Biochemist: The target is a bacterial Xaa-Pro dipeptidase: MTAVTARLPEQFADLEPFARIWSLETGQQRWEQRLRSTMAELQAFYDAVFPRAEAILEYLDPLPLDDLPDQAINLMRLLYSLSIVSMATDLFKQPKTPDSGATYLDWVIEPFP

The starting minibinder has 65 residues: GERIAFSLGEVPPDLMPEYLRVMRRIFKLMERLSELRKDSKYVYSFILEQIGNKVELTIIQRKRQ

The predicted pose of the binder on its target:
Amino acid sequence: MTAVTARLPEQFADLEPFARIWSLETGQQRWEQRLRSTMAELQAFYDAVFPRAEAILEYLDPLPLDDLPDQAINLMRLLYSLSIVSMATDLFKQPKTPDSGATYLDWVIEPFP
Amino acid sequence: GERIAFSLGEVPPDLMPEYLRVMRRIFKLMERLSELRKDSKYVYSFILEQIGNKVELTIIQRKRQ
Repeated sequence: MTAVTARLPEQFADLEPFARIWSLETGQQRWEQRLRSTMAELQAFYDAVFPRAEAILEYLDPLPLDDLPDQAINLMRLLYSLSIVSMATDLFKQPKTPDSGATYLDWVIEPFP
Repeated sequence: GERIAFSLGEVPPDLMPEYLRVMRRIFKLMERLSELRKDSKYVYSFILEQIGNKVELTIIQRKRQ
């Protein structure tokens, strides 16, 4: 393991600061990060990552999902964080899930991406 | 299997087509990964639908064979 190994592939180096915060191993960790974030922080993440989402998906498309390199895993986890953050920025307009809508999603942490 | 539907709320009309396209692809990736992970008791399907200016997400959870 090299001390200078980036979390993301070079073409996504501009997203590295977000990967350190958001490229988290579990759905629970990503939900908890959202809850401790301000709307301004969530919006900054969304504004940076959402426009790159299709490029990230194209990067991942040819790769074997059952044998991804670490940098590809980090990209994939970043997209999963995007899905959760987009709920707060576009749908809920708050970090916390409303009482009903996403209750099962919050509860289902069995190796759910 | 078990079916759970969520109404996720309103998406700005100008953003709606791009939002659905991107989010459907992300959820499809989640779906494929859930099929490949042998250590999970469950596999998942995700359906993202536009209803007017709102988006609804349906999650289908099935026990792994």

Where do they meet?

Structural biologist: Every structure and binding outcome here is a computational prediction, not an experimental measurement. The binder's helix lies across the target's hydrophobic F50, L57, L65, M76, L79 and Y80, bordered by acidic E54 and D61. Its strands reach target L91, Y104, E110 and F112. Each candidate is compared with the reference, the best design so far.

Biochemist: What about L to I at position 8?

Structural biologist: Binder L8, in the first strand, rests against target L91. The calculation disfavors the mutation. I8 has no lasting contact, and binder I4 loses target Y104. Branching nearer the backbone probably costs reach.

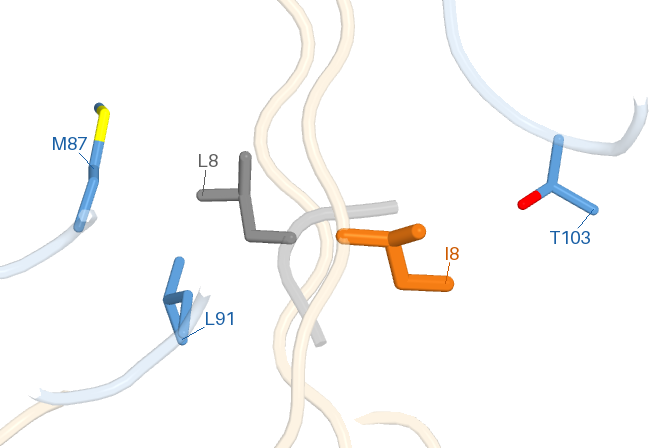
L to I at position 8, with the old side chain gray, the new one orange, and target M87, L91 and T103 blue. In every panel, a dashed line is a polar contact in that particular model; the discussion ignores those that don't recur across predictions.

Biochemist: And L to W at position 33 with S to Y at position 40?

Structural biologist: Helical L33 touches target M76, Y80 and P113, while loop residue S40 grazes target P111. The pair is favored and becomes the reference. W33 keeps M76 and P113, and Y40 lies against P111 and P113. Aromatic rings suit proline surfaces, a plausible explanation, though neither mutation can be credited alone.

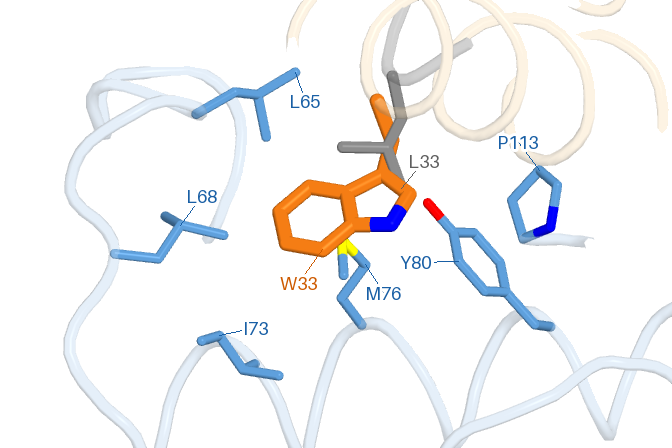
L to W at position 33, with target M76, Y80, L65 and P113.

Biochemist: G to Y at position 9?

Structural biologist: G9, in the first strand, only brushes target L91. The calculation favors tyrosine, so it carries forward. Y9 meets target M87, and binder P12 and L15 gain target F92, although binder L8 loses L91. The ring likely covers hydrophobic surface that glycine cannot.

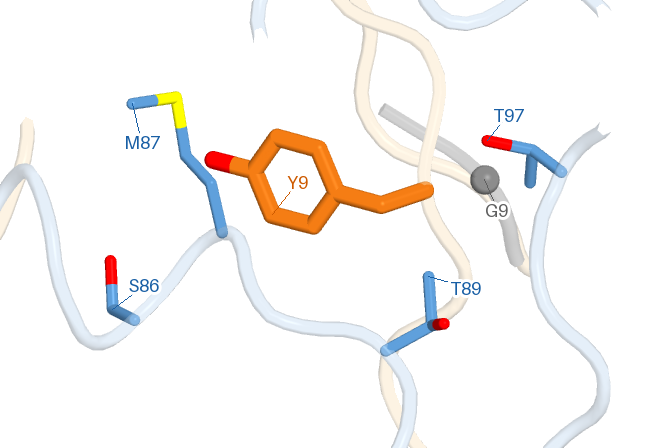
G to Y at position 9, with target S86, M87, T89 and T97.

Biochemist: What happens with I to Q at position 26?

Structural biologist: I26 sits mid-helix against target L57 and L79. This candidate is strongly disfavored. No reliable binding arrangement is predicted, so new contacts cannot be described. Presumably a polar amide is costly to bury between leucines, whose side chains offer no hydrogen bonds.

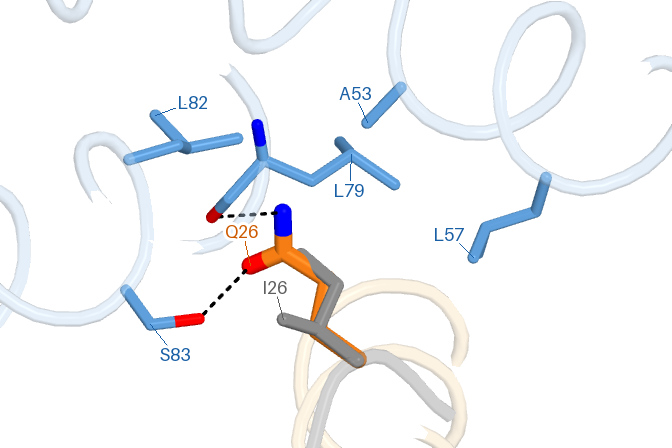
I to Q at position 26, with target A53, L57, L79 and L82.

Biochemist: Q to Y at position 61?

Structural biologist: Binder Q61, in the third strand, has no consistent partner. The result is about even, and the reference stays. Y61 reaches target I109 while binder P12 and L15 leave target F92, so gain and loss may cancel.

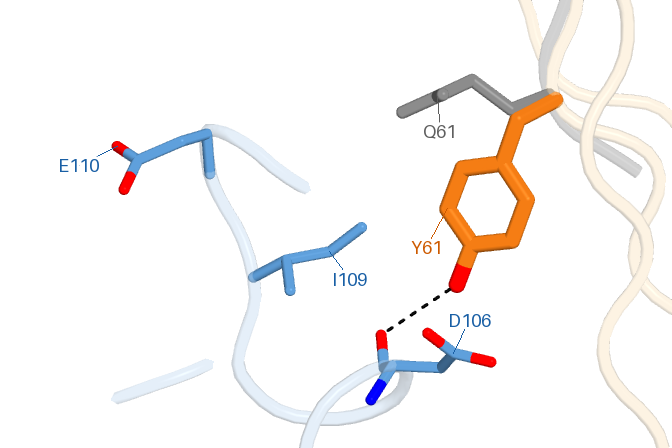
Q to Y at position 61, with target D106, I109 and E110.

Biochemist: How about P to T at position 12?

Structural biologist: P12, in the loop before the helix, leans on target F92. Threonine is disfavored. It only grazes target K93, and despite new contacts elsewhere, binder Y9 loses target M87 and binder L15 loses F92. Proline's rigidity may position this whole stretch.

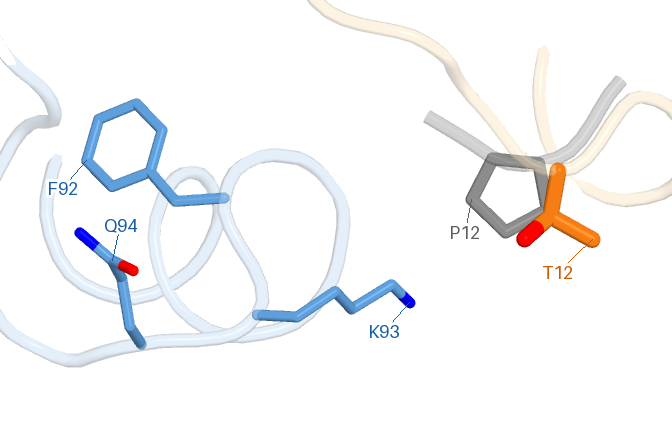
P to T at position 12, with target F92, K93 and Q94.

Biochemist: L to Y at position 15?

Structural biologist: L15, early in the helix, also touches target F92. The calculation disfavors this candidate. Y15 finds no stable partner, the binder shifts, and its Y9 meets F92 in place of P12. The larger ring probably fits poorly.

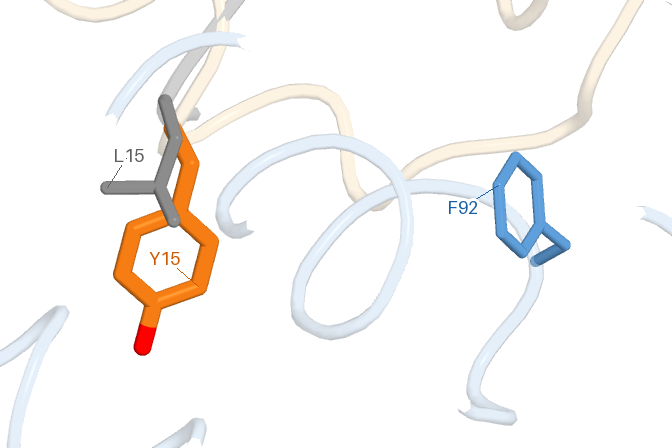
L to Y at position 15, with target F92.

Biochemist: And Q to D at position 61?

Structural biologist: Again, the glutamine has no regular contact. Aspartate is disfavored. It makes no lasting contact either, while binder Y9 trades target M87 for L91 and F92, and binder P12 and L15 lose F92. Repulsion from nearby target E110 is possible, but no direct contact explains the result.

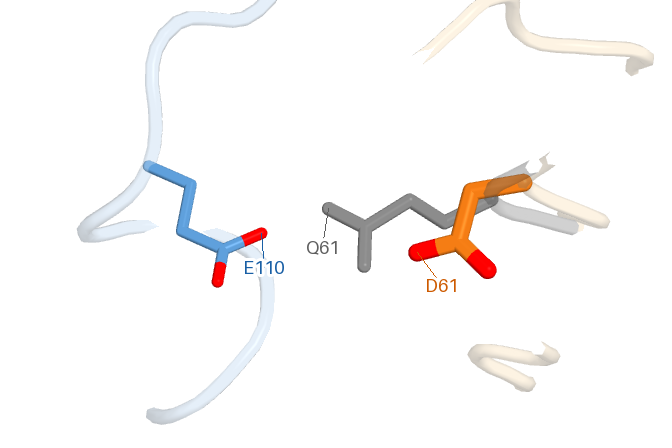
Q to D at position 61, with target E110.

Biochemist: Y to W at position 42?

Structural biologist: Y42, in the second strand, lies against target E110. The calculation is essentially indifferent, so tyrosine stays. W42 lets go of the target, suggesting that this contact contributes little.

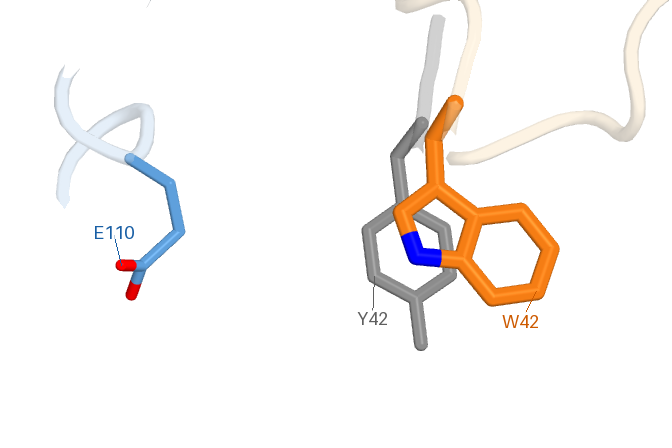
Y to W at position 42, with target E110.

Biochemist: What does E to K at position 10 do?

Structural biologist: E10 ends the first strand and touches target Q94. The candidate comes out level and is not kept. K10 skims target F92 and T97, and binder S7 gains target T103. Charge seems unimportant at this position.

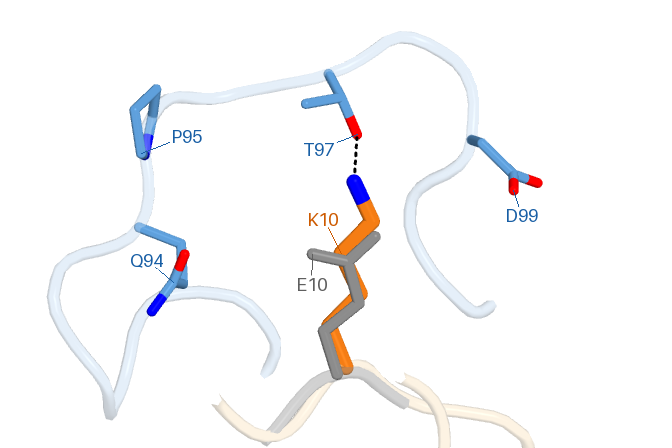
E to K at position 10, with target Q94, P95, T97 and D99.

Biochemist: E to I at position 18?

Structural biologist: Helical E18 touches target F50, close to the like charge of target E54. Little changes, and the reference holds. I18 keeps F50 and removes the charge, so that repulsion is probably minor.

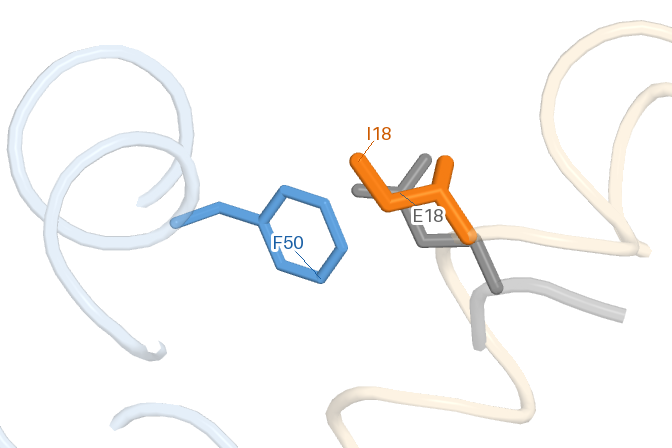
E to I at position 18, with target F50.

Biochemist: And R to E at position 25?

Structural biologist: From the helix, R25 forms salt bridges with target E54 and D61 and rests on target L57. The reversal is neither favored nor disfavored, so arginine remains. E25 keeps only L57. The bridges may add little because water competes for those charges.

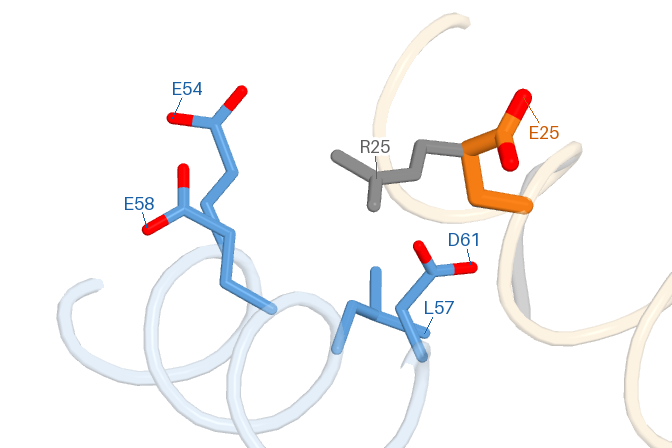
R to E at position 25, with target E54, L57, E58 and D61.

Biochemist: M to I at position 30?

Structural biologist: Helical M30 contacts target Y80 and P113. This is roughly a tie, leaving the reference unchanged. I30 keeps both partners, so either hydrophobic shape seems adequate. Binder P12 and L15 lose target F92 without evident cost.

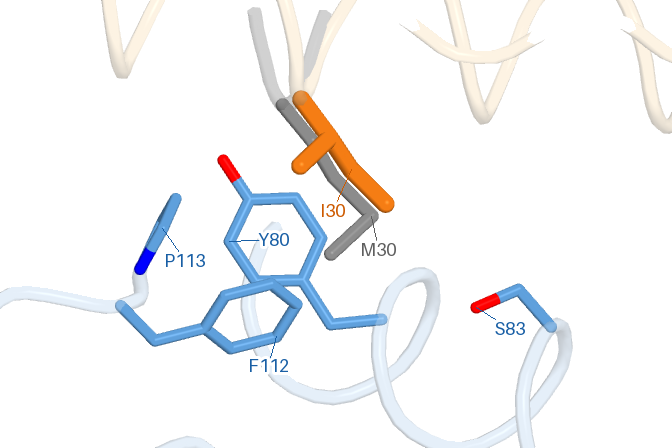
M to I at position 30, with target Y80, S83, F112 and P113.

Biochemist: What about L to Y at position 29?

Structural biologist: Helical L29 touches target L65, M76 and Y80, with a backbone hydrogen bond to Y80. Tyrosine is favored by the calculation and joins the reference. It packs against the same residues and adds target L57 and L60. Binder R25 and R32 gain salt bridges to target E58 and D61, respectively, while binder I26 gives up L57 and R32 leaves L65. The ring probably fills this broad hydrophobic patch more completely.

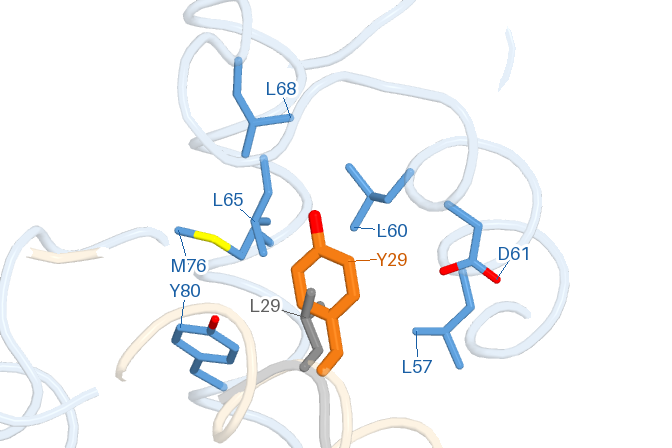
L to Y at position 29, with target L57, L60, L65, M76 and Y80.

Biochemist: E to D at position 10 with W to D at position 33?

Structural biologist: In this reference, E10 brushes target F92, and W33 covers target L65, M76, Y80 and P113. The combination is disfavored. D10 grazes target D90, while D33 hydrogen-bonds to Y80 but loses M76. Binder Y19 also loses its hydrogen bond to target S86. Placing a charge on hydrophobic surface is the likelier cause, but the two mutations are not separated.

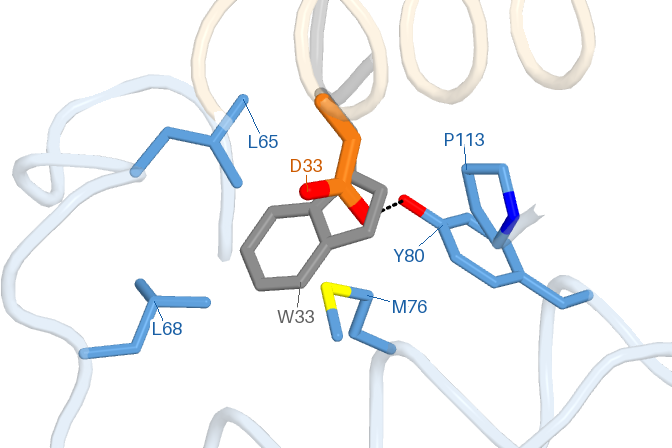
W to D at position 33, with target L65, M76, Y80 and P113.

Biochemist: I to L at position 4 with E to K at position 18?

Structural biologist: I4, in the first strand, now only skims target Y104 and V108, and E18 rests on target F50. The calculation shows no real preference, so neither mutation is kept. L4 brushes target T103 and W107, and K18 retains F50. Contacts gained and lost along the helix may balance out.

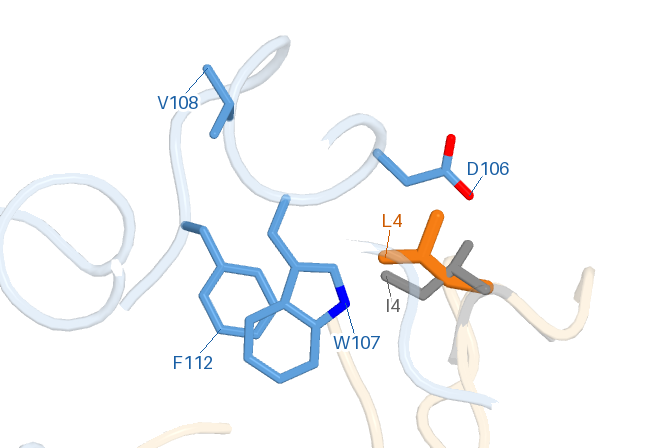
I to L at position 4, with target D106, W107, V108 and F112.

Biochemist: Which design is best overall?

Structural biologist: The one carrying Y9, Y29, W33 and Y40, which the calculation strongly favors over the start and models with a confident interface: GERIAFSLYEVPPDLMPEYLRVMRRIFKYMERWSELRKDYKYVYSFILEQIGNKVELTIIQRKRQ

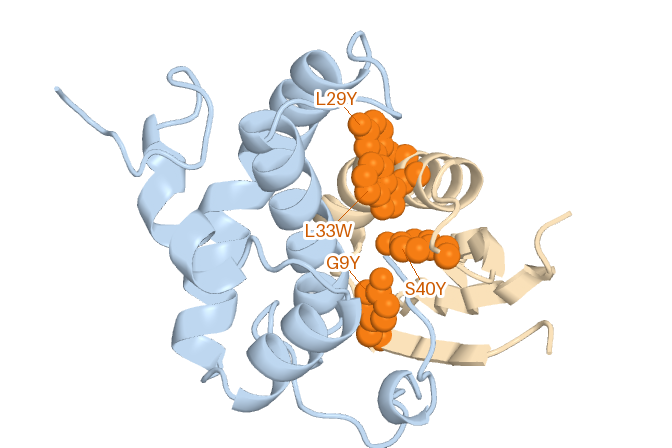
The final complex, with the target pale blue, the binder pale orange, and side chains that differ from the start as orange spheres.

Biochemist: So what does this target want from a binder?

Structural biologist: The predictions favor a hydrophobic helix face, with I26 against target L79, Y29 spanning target L57, L60, L65, M76 and Y80, and methionine or isoleucine at position 30. Aromatic W33 and Y40 are favored as a pair around target P113. At the other end, the predictions favor Y9 against target M87, with P12 and L15 retained near target F92. Binder Y19 hydrogen-bonds to target S86, though no candidate tests it.

Charge appears to matter little at binder positions 10, 18 and 25. The predictions argue most strongly against polar glutamine at position 26, and also against isoleucine at 8, threonine at 12, tyrosine at 15, aspartate at 61, and aspartates at 10 and 33 together.